Biochemist: The target is a CAP-Gly domain-containing protein.

Target sequence: MGKYNPEEAARREAEKKREEEEEENAVKKIAVNDRCLVSVPGQPVRKGQVMYVGKTEFKPGWWVGIKYDEPMGKNDGTVAGKQYFSCAPKYGGFVKPIHVEVGDFPEDDDLGLDDEL

Starting minibinder sequence: SEEEDKLLDAMIEIIYKIIDIVDNMINDLKRISGGGSDEAQKIIRILRRIREELDRILKILKFMRDLEV

Backbone model:
Amino acid sequence: MGKYNPEEAARREAEKKREEEEEENAVKKIAVNDRCLVSVPGQPVRKGQVMYVGKTEFKPGWWVGIKYDEPMGKNDGTVAGKQYFSCAPKYGGFVKPIHVEVGDFPEDDDLGLDDEL
Amino acid sequence: SEEEDKLLDAMIEIIYKIIDIVDNMINDLKRISGGGSDEAQKIIRILRRIREELDRILKILKFMRDLEV
Repeated sequence: MGKYNPEEAARREAEKKREEEEEENAVKKIAVNDRCLVSVPGQPVRKGQVMYVGKTEFKPGWWVGIKYDEPMGKNDGTVAGKQYFSCAPKYGGFVKPIHVEVGDFPEDDDLGLDDEL
Repeated sequence: SEEEDKLLDAMIEIIYKIIDIVDNMINDLKRISGGGSDEAQKIIRILRRIREELDRILKILKFMRDLEV
């Protein structure tokens, strides 16, 4: 028999609220159309543009939708049938706000490697 | 997937329950021993090491829960 423990439930609820508050503070620094760097452990650093900031239907909490400069994402701005933004396939991704650094990160020139000829 | 997300959430809740058990054991040992027993302190140190590993597991599970979509 599983017993409901109000003290355990209260501690767990407080932790969830604290977690959401931390995300809300992180997201305050991020605006749609900001240029950004995305740093996710186990992935190369990726440049992109913020296309969405908010809650989503696929997972709780705050999420940041990114259009990457290269095809280094997971989607096209649509997840589970709901469109949050639009981009070419594999250019879109949704990450937690803690992975996003906004700033002066201009898109690289397509011809940057060509000038070494 | 939705199923993987539900499993991760369940694992996180189990870890929180185990953390509560360990924290309660530490508090009970402090209360029973009055803070002076060497044997109680040795057990408390072991429980604190276990508590640290549970925190590490929790961090890993939350990282997996919050993966890019």

Structural biologist: All structures and outcomes here are computed predictions, not measurements.

Biochemist: Does the first trial, with the binder swaps Leu67Val and Glu68Leu, favour or disfavour binding?

Structural biologist: It is predicted to disfavour binding strongly, so the starting design remains the template, our best design so far. In the binder's tail, Leu67 only grazes the target, but Glu68 forms a salt bridge with target Arg46, hydrogen-bonds to target Tyr68 and rests against Lys74 and Val95. Leucine cannot make those polar bonds, though the variant has no reliable bound structure to show which swap matters.

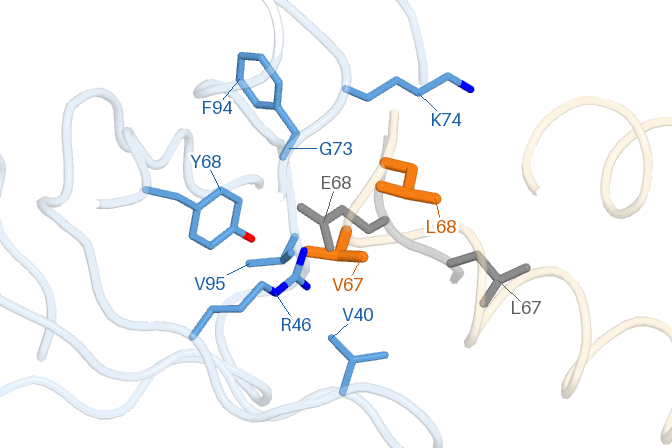
Glu68Leu and Leu67Val, with old side chains in gray, new ones in orange and target residues, including Arg46, Tyr68 and Lys74, in blue. Throughout, dashed lines are the polar contacts of just the one model drawn; a bond that most other predictions lack is treated as absent in the text.

Biochemist: Where does Glu13Met with Glu68Pro land relative to the template?

Structural biologist: Below it, in the prediction. Glu13, on the binder's first helix, pairs with target Arg12, whereas methionine finds no steady partner. Pro68 gives up glutamate's polar bonds but lies against target Val40 and Val95, with a backbone hydrogen bond to Lys74. Binder Asp20 picks up Arg12, apparently without making up for the losses.

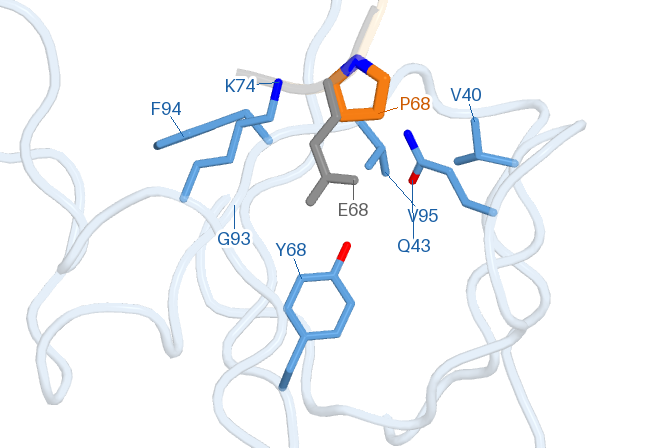
Glu68Pro beside target Val40, Lys74 and Val95.

Biochemist: Is Tyr16Phe with Asp66Tyr expected to keep, gain or lose binding?

Structural biologist: Likely to lose a great deal. Binder Tyr16 leans on target Arg12 and Glu15, while Asp66, ending the second helix, touches target Lys96 near the like-charged Glu23. One swap removes a hydroxyl and the other replaces a small acid with a bulky ring. The variant cannot be placed with confidence, so the cause stays open.

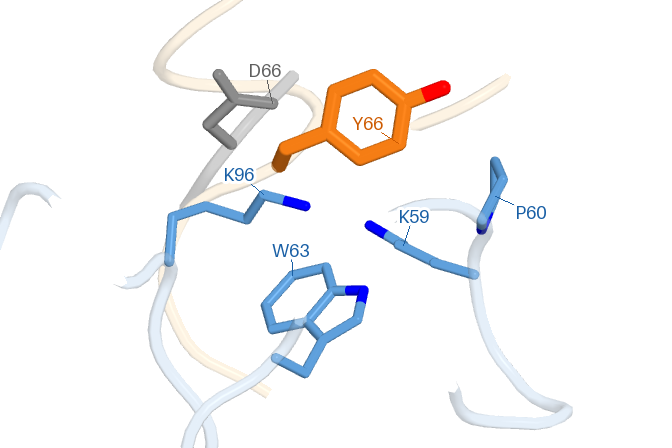
Asp66Tyr with target Lys59, Pro60, Trp63 and Lys96.

Biochemist: Would Asp20Asn with Arg65Glu be expected to raise or lower binding?

Structural biologist: Lower it sharply, most likely, with no dependable complex emerging. Binder Asp20 forms a salt bridge with target Arg11, and binder Arg65 forms one with target Glu19. Asparagine neutralises the first pairing, and glutamate would turn the second into a repulsion, plausibly loosening both helices.

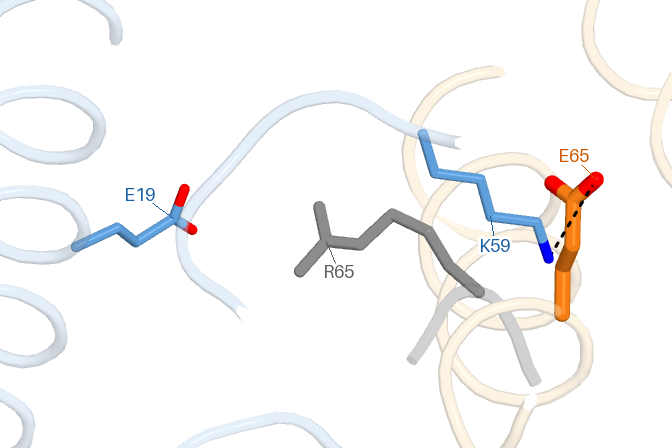
Arg65Glu with target Glu19 and Lys59.

Biochemist: How do Asp20His and Asp66Gly alter the interaction?

Structural biologist: The modelled interaction is greatly diminished, and the binder's placement becomes uncertain. Histidine lacks the negative charge that pairs with target Arg11. Glycine has no side chain to lay against target Lys96 and may also fray the helix end. Either could contribute.

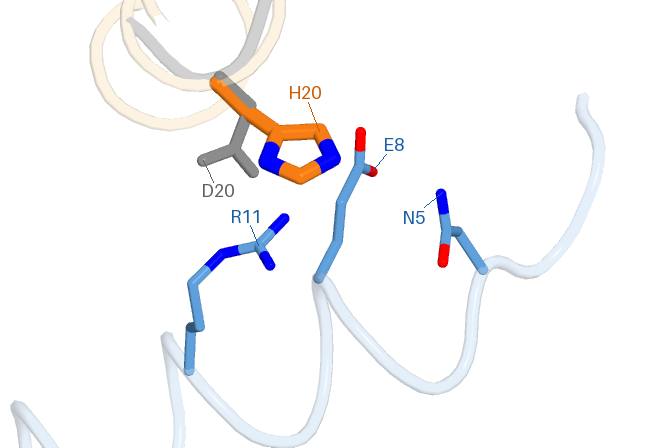
Asp20His, laid onto the earlier design's pose, with target Asn5, Glu8 and Arg11.

Biochemist: Is the Asp20Arg and Asp66Gln variant a stronger or weaker binder than the template?

Structural biologist: Much weaker by prediction, with no convincing docked arrangement. The two binder aspartates sit near target Glu8 and Glu23 respectively, so replacing them might relieve repulsion. But each also has a basic neighbour, and arginine at position 20 would face target Arg11, perhaps exchanging one charge conflict for another.

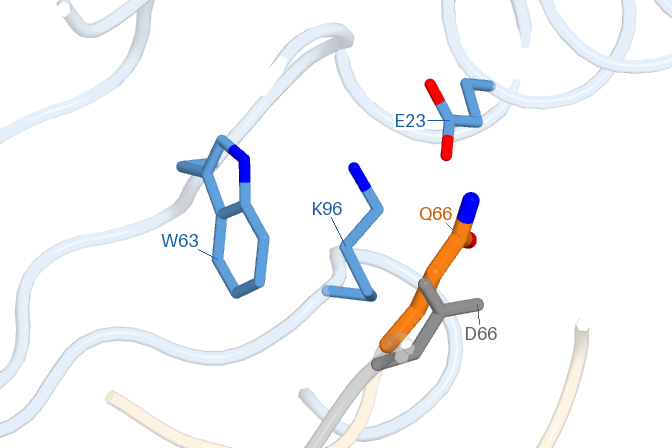
Asp66Gln with target Glu23, Trp63 and Lys96.

Biochemist: Do Phe63Leu and Leu67Ala favour or disfavour binding?

Structural biologist: They are predicted to do neither, and the template stays. Binder Phe63 rests on target Pro41, which leucine scarcely reaches, while position 67 skims target Lys59 and Trp63 before and after. Elsewhere, binder Asp20 gains a salt bridge to target Arg12, and binder Tyr16 leaves target Glu15. Neither large side chain seems essential.

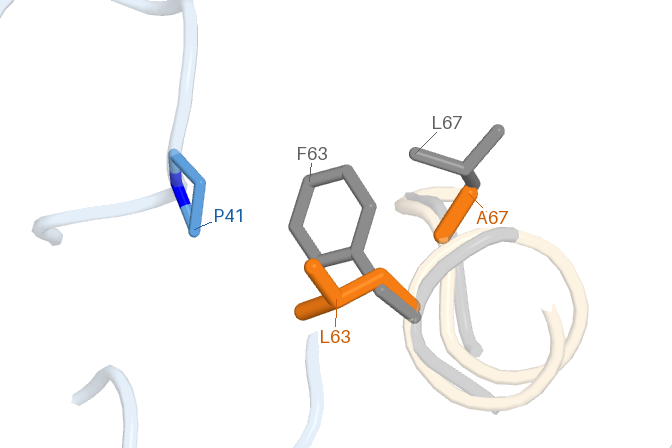
Leu67Ala and Phe63Leu with target Pro41.

Biochemist: Where does Asp20Gln with Lys62His land?

Structural biologist: Far below the template, as computed. Lys62, on the binder's second helix, pairs with target Glu15, and a shorter, mostly neutral histidine is a poor substitute. Glutamine likewise offers no charge to target Arg11. Losing both bridges is a plausible cause, though there is no trustworthy structure to confirm it.

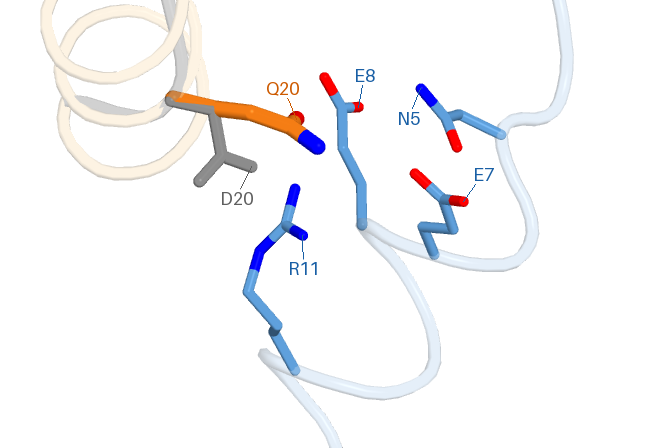
Asp20Gln, superposed on the earlier design's pose, with target Glu7, Glu8 and Arg11.

Biochemist: Should Lys62Phe with Glu68His keep, gain or lose binding?

Structural biologist: It is expected to lose heavily, and no clear binding mode appears. The original side chains complement target Glu15 and Arg46. Both replacements are largely uncharged rings, which probably sacrifice those attractions while demanding differently shaped space.

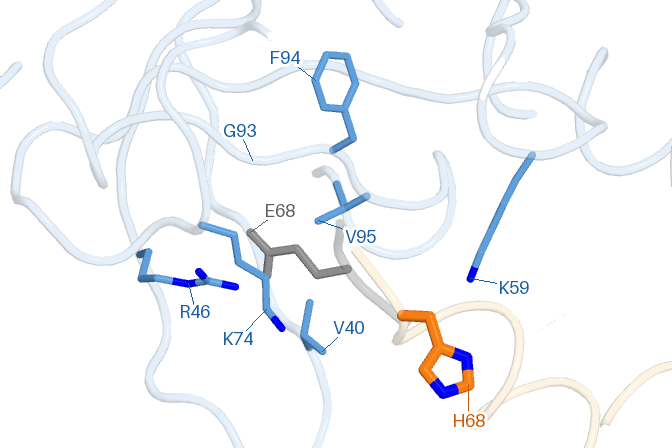
Glu68His, laid onto the earlier design's pose, with target Arg46, Lys74 and Val95.

Biochemist: Would Asp66Ser with Val69Lys raise or lower binding?

Structural biologist: Lower it greatly, according to the prediction, leaving the complex unresolved. The binder's terminal Val69 nestles among target Phe58, Trp63 and Val79, with backbone hydrogen bonds to Asn75 and Phe94. A long, charged lysine probably suits that hydrophobic pocket badly, although serine may also give up the contact with target Lys96.

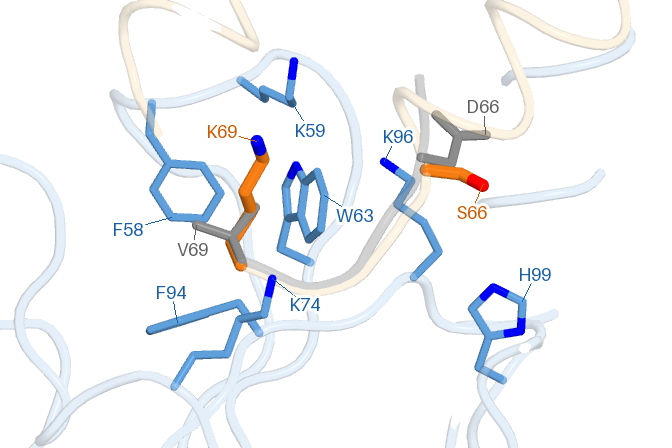
Val69Lys and Asp66Ser with target Phe58, Trp63, Phe94 and Lys96.

Biochemist: What do Lys62Asn and Leu67Tyr do to the interaction?

Structural biologist: They diminish it severely in the model. Asparagine cannot maintain the salt bridge with target Glu15, and tyrosine adds bulk where leucine merely brushes target Lys59 and Trp63. The binder has no credible placement, so these effects cannot be separated.

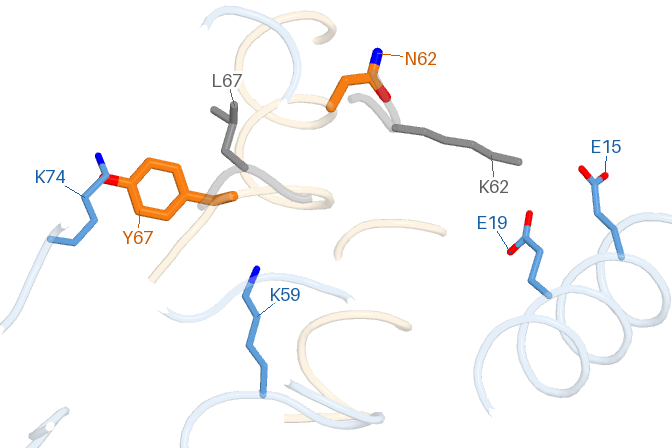
Leu67Tyr and Lys62Asn with target Glu15, Glu19, Lys59 and Lys74.

Biochemist: Is Asp20Glu with Lys62Gln stronger or weaker than the template?

Structural biologist: Predicted to be weaker. Binder Glu20 keeps the salt bridge to target Arg11 and the packing against Glu8. Gln62, however, loses target Glu15 and hardly reaches Glu19, and binder Arg65 loses its own bridge to Glu19. That suggests the cost lies along the second helix.

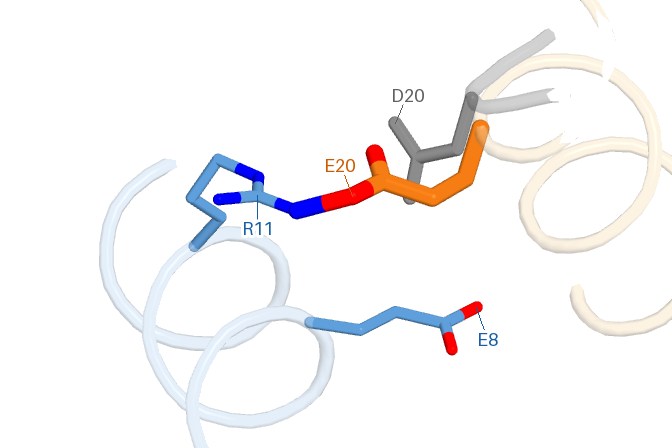
Asp20Glu with target Glu8 and Arg11.

Biochemist: Where does Glu4Arg with Asp23Ser land?

Structural biologist: Above the template in the prediction, so both swaps carry forward. Neither original first-helix residue has a steady target contact, nor does Arg4. Ser23, though, touches and hydrogen-bonds to target Glu8, and a neutral hydroxyl plausibly suits that acid better than aspartate does.

The binder also shifts. Its Ile19 meets target Glu8, and its Asp20 lies against target Tyr4 and bonds to the backbone of Asn5. Meanwhile binder Glu13 and Tyr16 release target Arg12 and Glu15, respectively. Serine has the visible contact, but neither swap is tested alone.

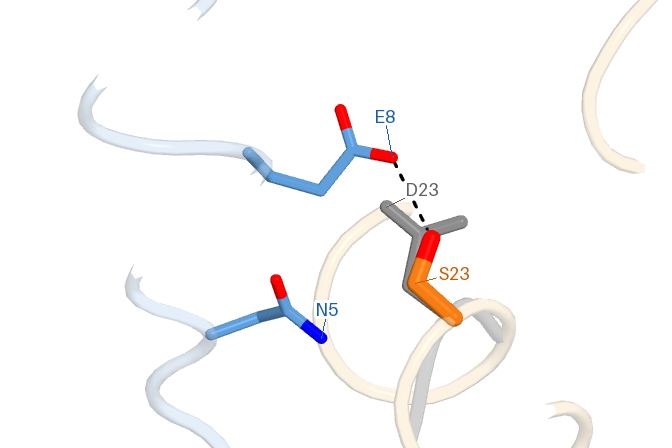
Asp23Ser, with the old binder laid onto the new pose, beside target Asn5 and Glu8.

Biochemist: Is Ile19Leu with Glu68Met expected to keep, gain or lose binding?

Structural biologist: Likely to lose binding against the new template. Leucine branches differently from isoleucine and only skims target Glu8 and Arg12. Met68 lies along target Arg46 and Lys74 without glutamate's polar bonds. Binder Asp20 also loses its bond to target Asn5, and Val69 its contact with target Trp63, so both patches appear to suffer.

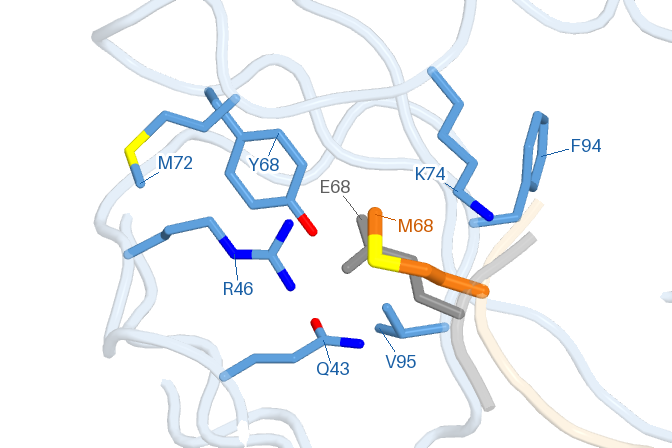
Glu68Met with target Arg46, Tyr68 and Lys74.

Biochemist: Would Asp5Asn with Tyr16Val raise or lower binding?

Structural biologist: It is expected to lower it substantially. Binder Asp5 forms a salt bridge with target Lys59, which neutral asparagine hardly touches. That lysine now pairs with binder Asp66 but also presses against the like-charged binder Arg65. Val16 still meets target Arg12, with a smaller side chain. The altered charge pairing and the missing ring could both matter.

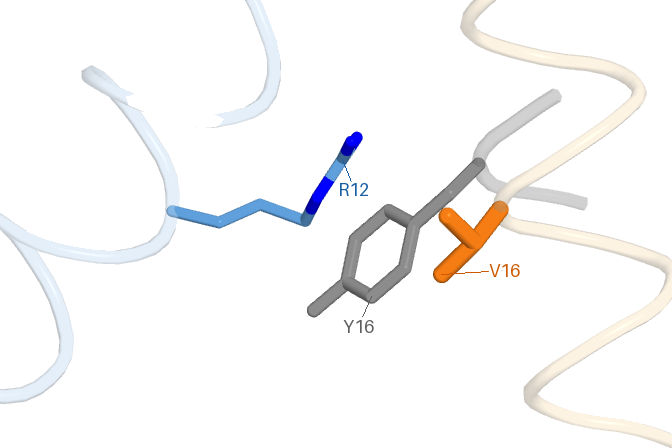
Tyr16Val with target Arg12.

Biochemist: How do Asp66Phe and Leu67Ile alter the interaction?

Structural biologist: They leave the computed interaction about the same, and neither is kept. Phe66 exchanges target Lys96 for Lys59, Pro60 and Trp63, while Ile67 reaches target Val40. The added nonpolar contact may be offset by binder Arg65 now lying near the positive target Lys59.

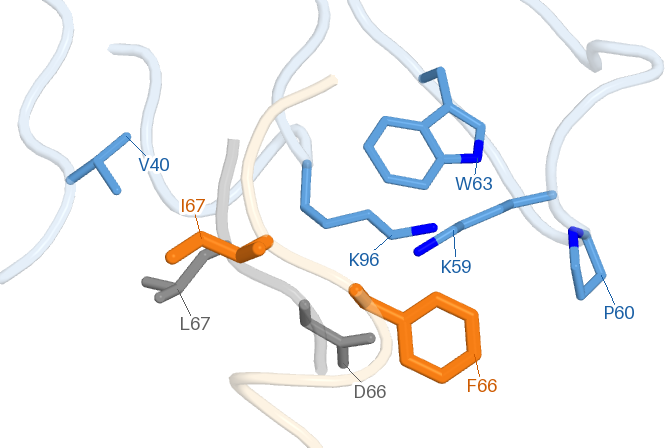
Asp66Phe and Leu67Ile with target Val40, Lys59, Pro60, Trp63 and Lys96.

Biochemist: Is Arg49Glu with Glu68Pro stronger or weaker than the template?

Structural biologist: Stronger by prediction, and it becomes the template. Pro68 again trades the bonds to target Arg46 and Tyr68 for a seat against Val40 and Val95 and a backbone hydrogen bond to Lys74. Its ring may also steady the tail. Position 49, on the second helix, has no lasting target contact either way, and binder Arg4 comes near the like-charged target Lys59.

Since proline fares worse alongside Glu13Met on the starting design, the partner swap or the changed template probably matters. The contacts do not settle which.

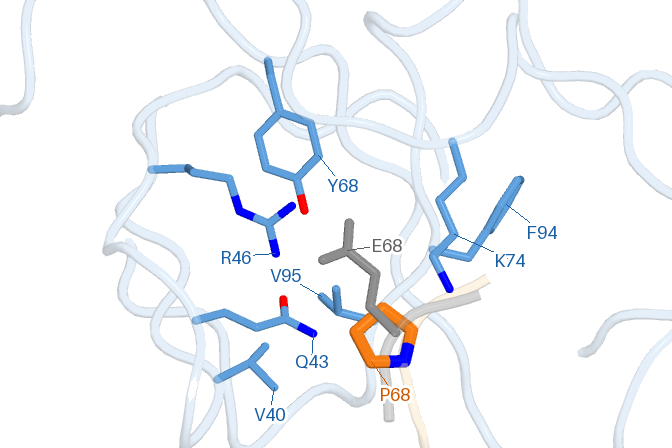
Glu68Pro with target Val40, Arg46, Tyr68, Lys74 and Val95.

Biochemist: Which design is best overall?

Structural biologist: The one carrying Glu4Arg, Asp23Ser, Arg49Glu and Glu68Pro. It is predicted to be far better than the start, with a confidently modelled interface.

Final sequence: SEERDKLLDAMIEIIYKIIDIVSNMINDLKRISGGGSDEAQKIIRILREIREELDRILKILKFMRDLPV

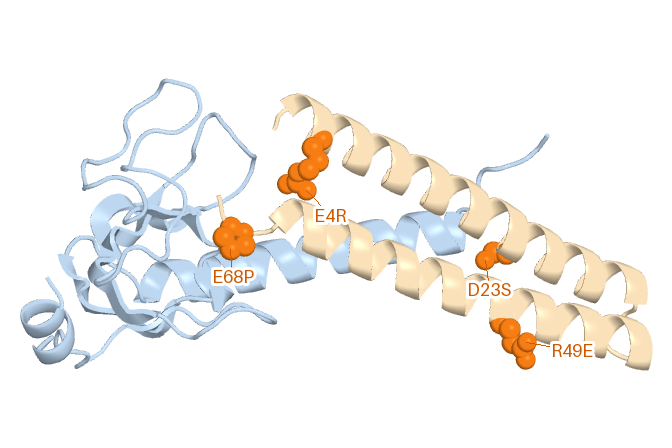
The whole final complex, with the target pale blue, the binder pale orange and side chains that differ from the start as orange spheres.

Biochemist: What does this target want from a binder?

Structural biologist: The predictions favour two main patches. In the binder's tail, they favour a compact hydrophobic Val69 among target Phe58, Trp63 and Val79, with backbone bonds to Asn75 and Phe94. Position 68 suits either glutamate, for polar bonds, or proline, for packing, depending on the rest of the design.

On the first helix, they favour an acid at 20 near target Arg11 or Arg12, with Ile19 and a small hydrogen-bonding Ser23 against target Glu8. In the final model, binder Arg51 also pairs with Glu8, while binder Ile21 and Asn24 engage the target's N-terminal segment. Binder Asp5, paired with target Lys59, and Tyr16, against target Arg12, look worth keeping. Positions 63, 66 and 67 tolerate some swaps.

The predictions disfavour lysine at 69, leucine, histidine or methionine at 68, and removing the acid at 20. On the starting design, they also disfavour losing the positive charges at 62 and 65. Every swap comes paired with another, so each single-position preference remains an inference.